The binder covers a long, mostly helical surface of the flagellar protein FliT from Zooshikella, where leucines, valines and other nonpolar side chains are interspersed with a few charged ones. All structures and binding effects described here come from computational prediction, not from laboratory measurement.

Target sequence: MTSSGRGSLGVAQLEQLQSDLQNALLNQDWSSVTDLDERCRHIVGTAMQQGAPADLLVALGKLLSTYQHVINACAAQKESLGAELHRLQRHQQGVAIYQQMQ

Starting minibinder, 75 residues: MDDEDIAKLLKEIAEKGEKKAKKALKSYKSNGIPSPEEIKPFFEAIYDYFIQLQFYRLEFKQLQEEIEKLKKNKN

In silico complex, binder last:
């Protein structure tokens, strides 16, 4: 068994990842969100195989709440990109109509 | 299944997963030790969010590509 004092079953890693995710969202750093998500998936997968003690479940609950904020931010970004696309499509449609009138 | 049907399904998955996680956490506070029945919904909820984030990454890539195509089209 590992000695005491080494990182527990990812609790400290999950808490750091939660903080890093919140900072990435504040900075709109989607590249970091992607990297952090990959790390979260690895840790959660390991925890699922080894079992989840009570302190890990608490950390996962906090991470789950942070992920809801991540998903909400993604939905907002999708709406923003969709609106930009729609504006560009209307502009393109207007150009095409003008060209046909000539 | 169109994009609107997929988005609705993902939202329902996210809501069910969040409810499962909250139920498991609430039961843990009452009992002190989560049962196997409580642990599984916790992991399922988190994996549902992982799936949703992967779909958003794909959607962002597609939307950005379409936007770049229109920006290059100067007609």
């Amino acid at each position: 068994m590992t000695s005491s004092g080494r990182g527990s079953l990812g609790v400290a890693q999950l808490e750091q990842l939660q903080s890093d995710l919140q900072n990435a969202l504040l900075n709109q750093d989607w590249s970091s969100v992607t990297d952090l998500d990959e790390r979260c998936r690895h840790i959660v997968g390991t925890a699922m195989q080894q079992g989840a003690p009570a302190d890990l479940l608490v950390a996962l609950g906090k991470l789950l709440s942070t992920y809801q904020h991540v998903i909400n931010a993604c939905a907002a970004q999708k709406e923003s990109l969709g609106a930009e696309l729609h504006r560009l499509q209307r502009h393109q449609q207007g150009v095409a109509i003008y060209q046909q009138m000539q | 299944m169109d994009d609107e049907d997929i988005a609705k399904l993902l939202k329902e998955i996210a809501e069910k997963g969040e409810k499962k996680a909250k139920k498991a956490l609430k039961s843990y506070k009452s009992n002190g030790i989560p049962s196997p029945e409580e642990i599984k919904p916790f992991f399922e909820a988190i994996y549902d969010y992982f799936i949703q984030l992967q779909f958003y990454r794909l959607e962002f890539k597609q939307l950005q590509e379409e936007i770049e195509k229109l920006k290059k089209n100067k007609n």

The binder's long second helix makes most of the contacts, helped by its first helix and the connecting loop. Mutations are always in the binder, and target residues are marked as FliT's. Each variant is built on the baseline, the best design so far.

## Variant 1

Following mutation of phenylalanine 50 to tryptophan, isoleucine 67 to leucine and asparagine 75 to tyrosine, the complex shows greatly impaired predicted binding. In the baseline, Phe50 lies against FliT's Cys40, Arg41, Val44 and Tyr67, Ile67 meets a leucine-rich stretch, and Asn75 has no lasting partner. The variant cannot be placed reliably, so contacts cannot explain the loss.

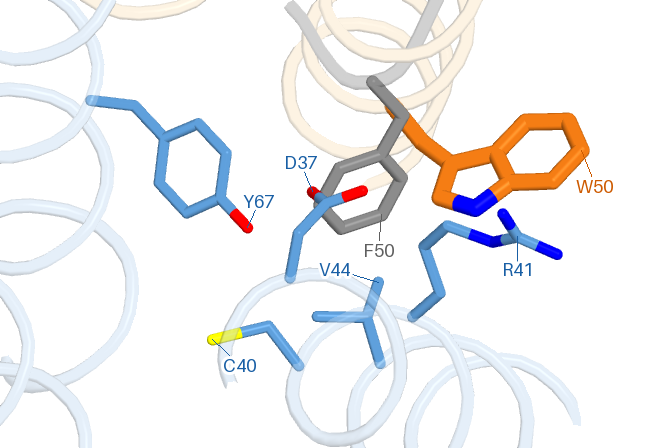
Phenylalanine 50 (gray) to tryptophan (orange), with the variant laid onto the earlier pose and FliT's Cys40, Arg41, Val44 and Tyr67 in blue. The close-ups each come from a single predicted structure, whose polar contacts are dashed; the text counts only contacts that most of the models share.

## Variant 2

Judged against the baseline, changing phenylalanine 43 to glycine, phenylalanine 50 to tryptophan and asparagine 73 to glutamate confers diminished predicted binding. Trp50 and Glu73 gain hydrogen bonds to FliT's Asp37 and Gln92, respectively. Glycine, however, has no side chain to replace the ring that covered FliT's Val44, Ala47, Met48 and Leu60, and it tends to destabilize helices, which may outweigh those gains.

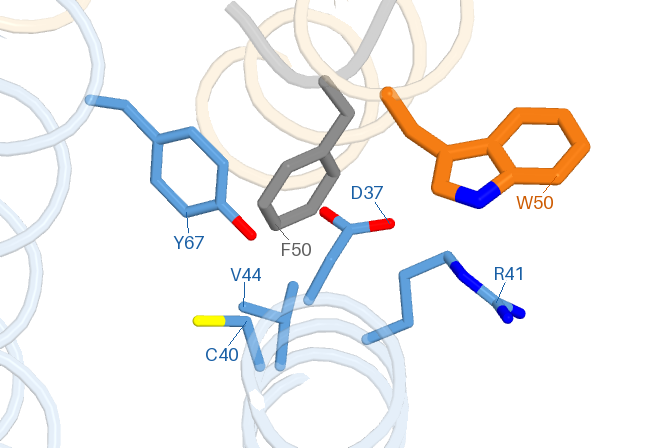
Phenylalanine 50 to tryptophan, beside FliT's Asp37, Arg41 and Tyr67.

## Variant 3

Should tyrosine 49 change to glutamine, glutamate 66 to tryptophan and isoleucine 67 to valine, recognition of FliT is predicted to deteriorate sharply. Tyr49 originally spans FliT's Leu64, Tyr67, Gln68 and Ile71, while Glu66 and Ile67 share FliT's Leu85. Smaller side chains at 49 and 67 could sacrifice packing, but there is no dependable model of the complex to check.

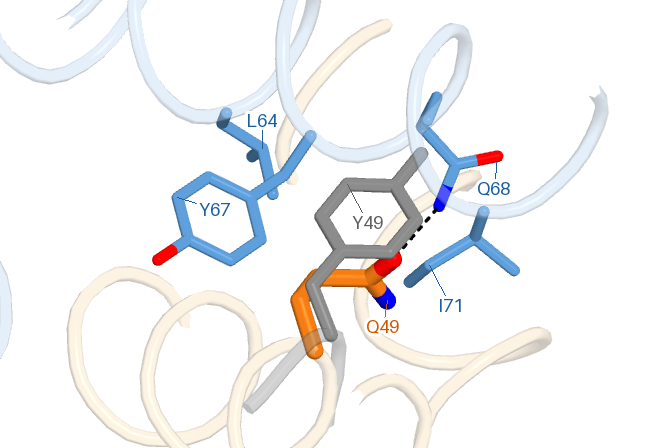
Tyrosine 49 to glutamine, near FliT's Leu64, Tyr67, Gln68 and Ile71.

## Variant 4

After mutation of tyrosine 56 to phenylalanine and isoleucine 67 to leucine, computed binding is severely impaired. Tyr56 normally rests on FliT's Ile71, Cys74, Ala75 and Lys78, but this variant's placement is uncertain. All three variants with that problem replace Ile67, suggesting that its branched shape matters, although none changes it alone.

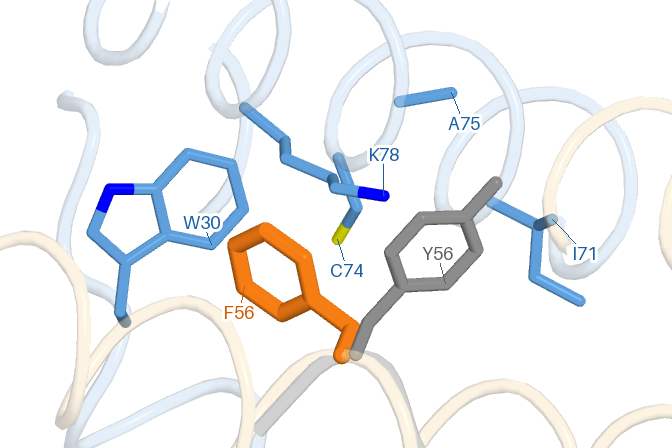
Tyrosine 56 to phenylalanine, near FliT's Ile71, Cys74, Ala75 and Lys78.

## Variant 5

Compared with the baseline, changing glutamate 18 to asparagine, glutamine 52 to asparagine and glutamine 54 to histidine gives much weaker predicted binding. Position 18 loses its hydrogen bond to FliT's Gln68, and position 54 its light contact with FliT's Asp37 and Arg41. Position 52 still grazes FliT's Ile71. These modest differences hardly explain so large a drop.

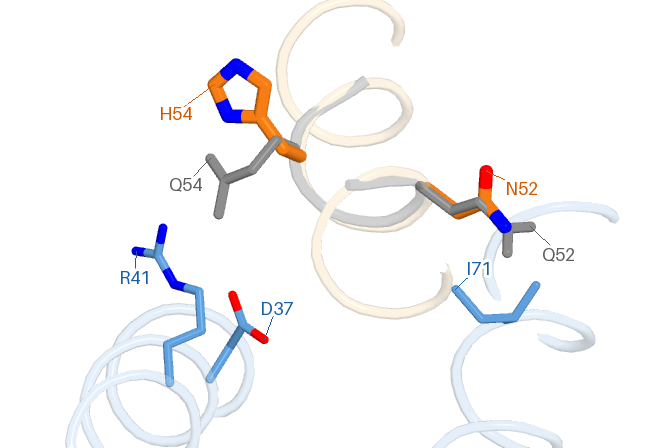
Glutamine 54 to histidine and glutamine 52 to asparagine, with FliT's Asp37, Arg41 and Ile71.

## Variant 6

If isoleucine 39 changes to leucine, phenylalanine 50 to tryptophan and glutamine 54 to aspartate, recognition is expected to improve. Leu39 settles against FliT's Leu57, which isoleucine only brushed. Trp50 retains most of the old ring's packing and adds hydrogen bonds with FliT's Tyr67 and, through the backbone, Arg41. Asp54 turns a glancing contact with that arginine into a salt bridge, while the binder's Arg57 pairs with FliT's Asp37.

Trp50 also appears in two losing variants, so any benefit from it probably depends on the accompanying changes. All three mutations enter the baseline.

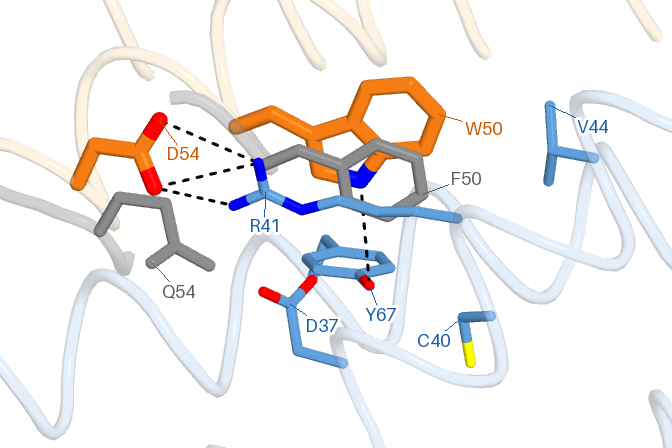
Phenylalanine 50 to tryptophan and glutamine 54 to aspartate, with FliT's Asp37, Arg41, Val44 and Tyr67.

## Variant 7

Following mutation of alanine 7 to glutamate and glutamate 18 to methionine, the complex shows improved predicted binding. Ala7 had no stable partner, whereas Glu7 forms a salt bridge with FliT's Lys78, which gives up its pairing with the binder's Glu59. Met18 trades the baseline's hydrogen bond to FliT's Ser65 for packing against FliT's Leu64 and Gln68. Either mutation could anchor the first helix more firmly, and both are carried forward.

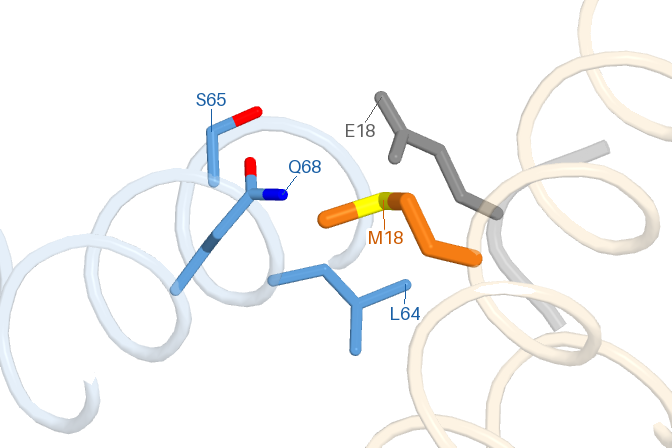
Glutamate 18 to methionine, with the old binder laid onto the new pose beside FliT's Leu64, Ser65 and Gln68.

## Variant 8

Against this baseline, changing glutamate 7 to lysine, proline 34 to aspartate and glutamine 64 to leucine diminishes predicted binding. Lys7 cannot pair with FliT's similarly charged Lys78, and Asp34 abandons proline's nonpolar contacts with FliT's Pro53, Ala54 and Leu57. The binder's Leu64 fits closer to FliT's Leu81, apparently without compensating.

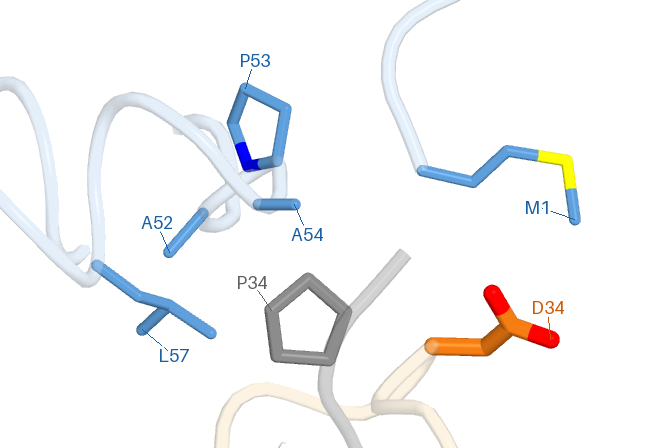
Proline 34 to aspartate, near FliT's Pro53, Ala54 and Leu57.

## Variant 9

Should phenylalanine 42 change to tryptophan, tyrosine 56 to leucine and arginine 57 to glutamine, predicted recognition deteriorates greatly. Phe42 covered FliT's Leu57, Leu60, Gly61 and Leu64, but tryptophan keeps only the last. Leu56 retains tyrosine's partners, while the salt bridges from position 57 to FliT's Asp37 and from Glu7 to FliT's Lys78 disappear. Lost packing and lost charge pairing may both contribute.

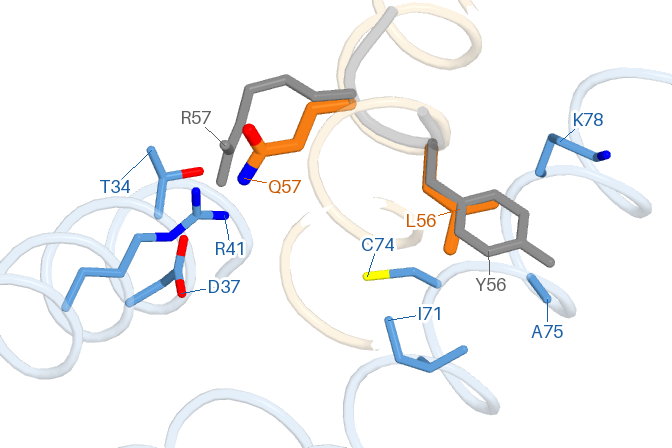
Tyrosine 56 to leucine and arginine 57 to glutamine, with FliT's Asp37, Ile71, Cys74 and Lys78.

## Variant 10

After mutation of aspartate 54 to glutamate, phenylalanine 60 to tryptophan and leucine 63 to phenylalanine, modelled binding is far weaker. Glu54 keeps the charge but loses the salt bridge to FliT's Arg41, suggesting that length matters. Trp60 shifts from FliT's Cys74 and Lys78 toward its Gln28 and Trp30. Phe63 touches more of FliT than leucine did, a reminder that extra contact need not mean a better design.

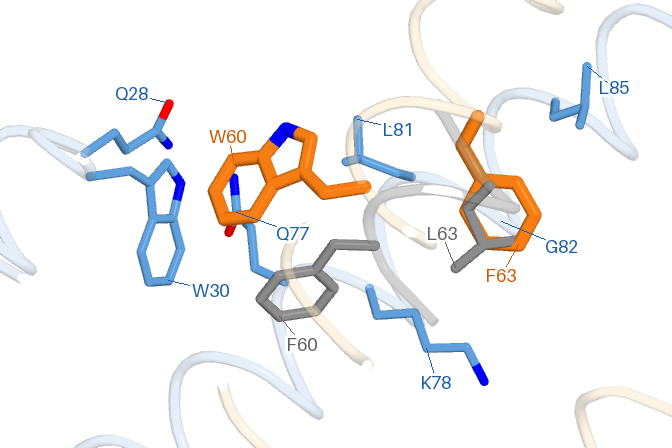
Phenylalanine 60 to tryptophan and leucine 63 to phenylalanine, with FliT's Trp30, Lys78, Leu81 and Leu85.

## Variant 11

Judged against the baseline, changing proline 34 to valine and glutamine 52 to methionine confers essentially no change in predicted binding. Valine keeps contact with FliT's Ala54 and Leu57 and adds a backbone hydrogen bond to its Ala52, plausibly using the amide hydrogen that proline lacks. Met52, like glutamine, leans on FliT's Ile71. Neither mutation is kept.

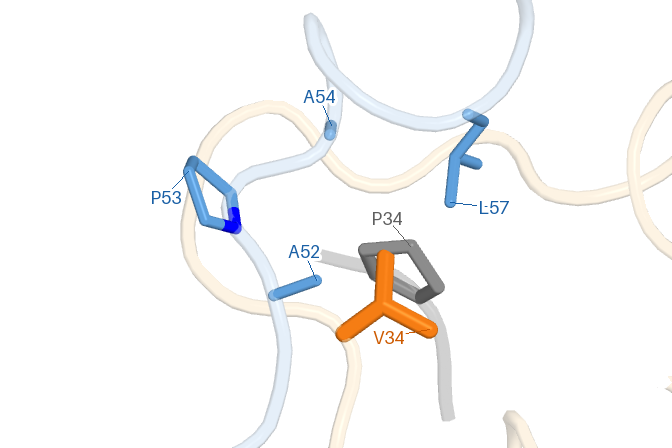
Proline 34 to valine, beside FliT's Ala52, Pro53, Ala54 and Leu57.

## Variant 12

If proline 34 changes to glycine, phenylalanine 42 to tyrosine and isoleucine 46 to methionine, recognition is predicted to deteriorate. Gly34 loses all of proline's contacts. Tyr42 hydrogen-bonds to the backbone of FliT's Leu60 but leaves its Leu57 and Gly61, and Met46 no longer meets FliT's Val44. The new polar bond seems a poor exchange for this nonpolar packing.

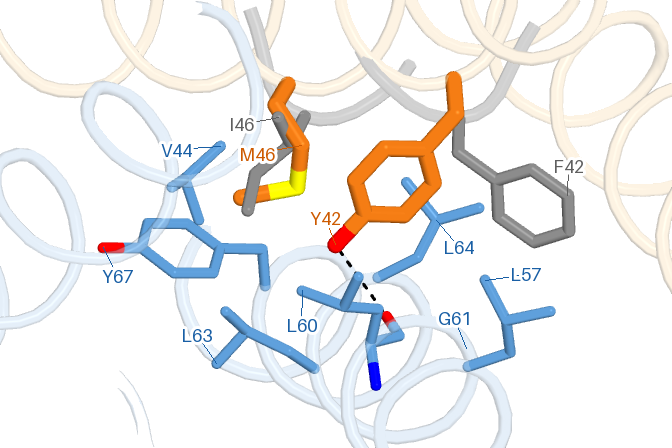
Phenylalanine 42 to tyrosine and isoleucine 46 to methionine, with FliT's Val44, Leu57, Leu60 and Leu64.

## Variant 13

Following mutation of lysine 22 to valine, glutamate 38 to aspartate and leucine 70 to glutamate, the complex shows impaired predicted binding. The first two positions lose only faint contacts. Glu70 stays against FliT's Leu88 and Gln89, but a charged group prefers water and probably suits that leucine less well.

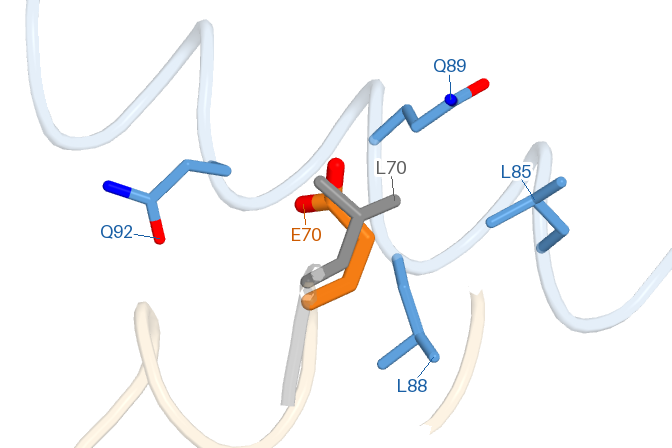
Leucine 70 to glutamate, beside FliT's Leu88 and Gln89.

## Variant 14

Relative to the baseline, changing glutamate 7 to arginine, lysine 11 to glutamine and leucine 63 to tyrosine greatly diminishes computed binding. Arg7 puts a positive charge beside FliT's Lys78, likely turning attraction into repulsion. Position 11 stays off the interface. Tyr63 extends beyond FliT's Leu81 to its Lys78 and Leu85, and this bulk may also cost something.

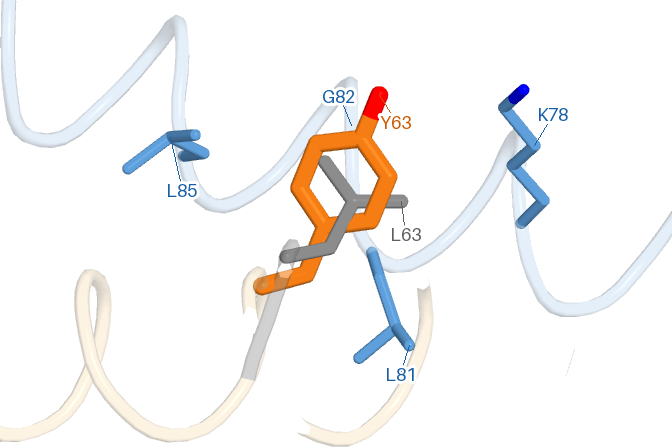
Leucine 63 to tyrosine, with FliT's Lys78, Leu81 and Leu85.

## Variant 15

Should proline 34 change to valine and phenylalanine 60 to lysine, recognition is expected to worsen. Val34 again bonds to the backbone of FliT's Ala52, and its tolerance in variant 11 points suspicion at Lys60. Lysine gains a hydrogen bond to FliT's Gln77 but loses its Cys74, and brings charge where a ring lay against FliT's Lys78 and Leu81.

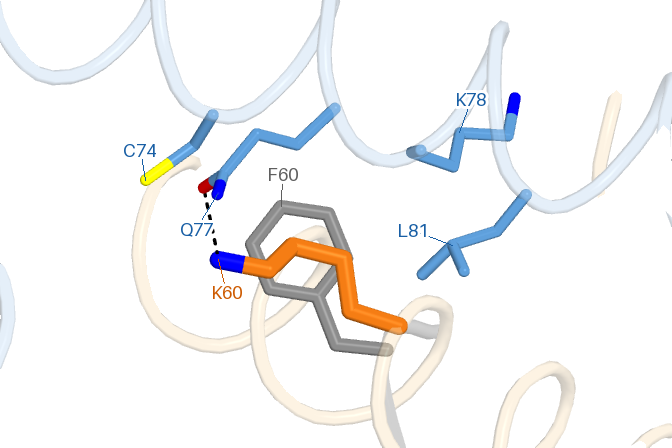
Phenylalanine 60 to lysine, with FliT's Cys74, Gln77, Lys78 and Leu81.

## Variant 16

After mutation of tyrosine 28 to lysine and phenylalanine 42 to tryptophan, predicted binding is severely impaired. Lys28 gives up tyrosine's hold on FliT's Ala54 and Leu57. Trp42 keeps the neighboring leucines this time but loses FliT's Gly61. Both variants containing Trp42 fare badly, so its ring may be too large, though neither isolates it.

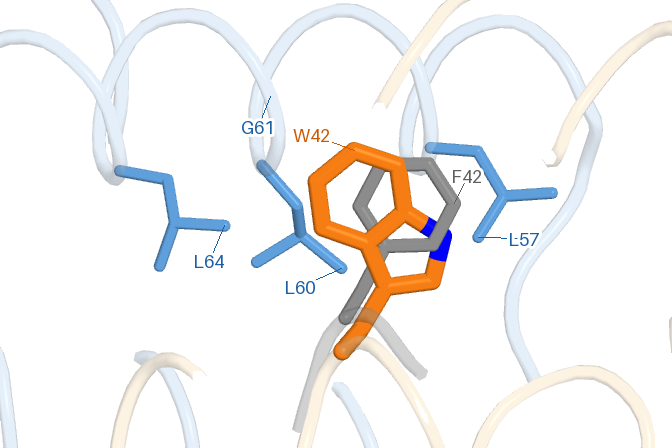
Phenylalanine 42 to tryptophan, with FliT's Leu57, Leu60, Gly61 and Leu64.

## Variant 17

Compared with the baseline, changing phenylalanine 43 to threonine and leucine 63 to methionine leaves predicted binding about the same. Thr43 keeps FliT's Met48 but loses its Val44 and Leu60, while flexible Met63 reaches FliT's Lys78 as well as Leu81. Either the ring at 43 is dispensable or the changes offset each other. The baseline stays.

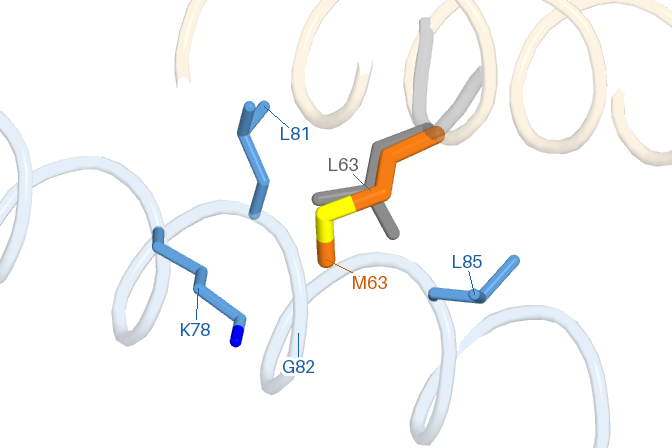
Leucine 63 to methionine, beside FliT's Lys78 and Leu81.

## Variant 18

If phenylalanine 43 changes to tyrosine, tyrosine 56 to arginine and phenylalanine 60 to isoleucine, recognition is predicted to deteriorate steeply. Tyr43 and Ile60 keep their predecessors' partners. Arg56 loses FliT's Ile71 and Ala75 and brings a positive charge near its Lys78, making it the likeliest cause.

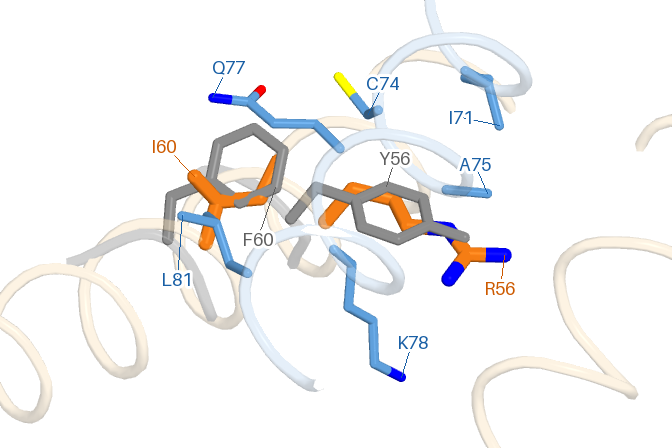
Phenylalanine 60 to isoleucine and tyrosine 56 to arginine, with FliT's Ile71, Cys74, Lys78 and Leu81.

## What the predictions favor

The best design overall is variant 7, which carries Glu7, Met18, Leu39, Trp50 and Asp54 and is predicted to bind far better than the start, with a confidently modelled interface.

Final sequence: MDDEDIEKLLKEIAEKGMKKAKKALKSYKSNGIPSPEELKPFFEAIYDYWIQLDFYRLEFKQLQEEIEKLKKNKN

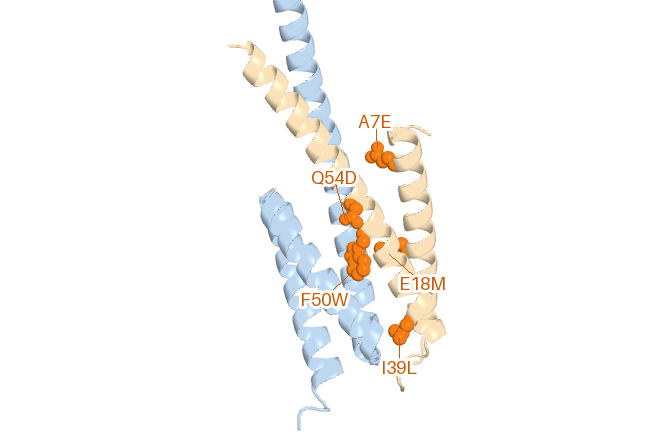
The final complex, with FliT pale blue, the binder pale orange and side chains that differ from the start as orange spheres.

Because the mutations come in groups, preferences at single positions are inferences. The predictions favor a continuous nonpolar face on the binder's second helix, with aromatic rings at 42, 49, 50, 56 and 60 and aliphatic side chains at 39, 46, 63, 67 and 70. Met18, Tyr28 and proline or valine at 34 extend that face over FliT's Leu64 and Leu57. Along its edges they favor complementary charges: Glu7 for FliT's Lys78, Asp54 for its Arg41 and Arg57 for its Asp37.

Positions 43 and 52 appear to allow some variation. The predictions argue against positive charge near FliT's Lys78, charged replacements at 28, 34 or 70, glycine at 34 or 43, bulkier side chains at 42 or 60, rings at 63, and replacing Ile67.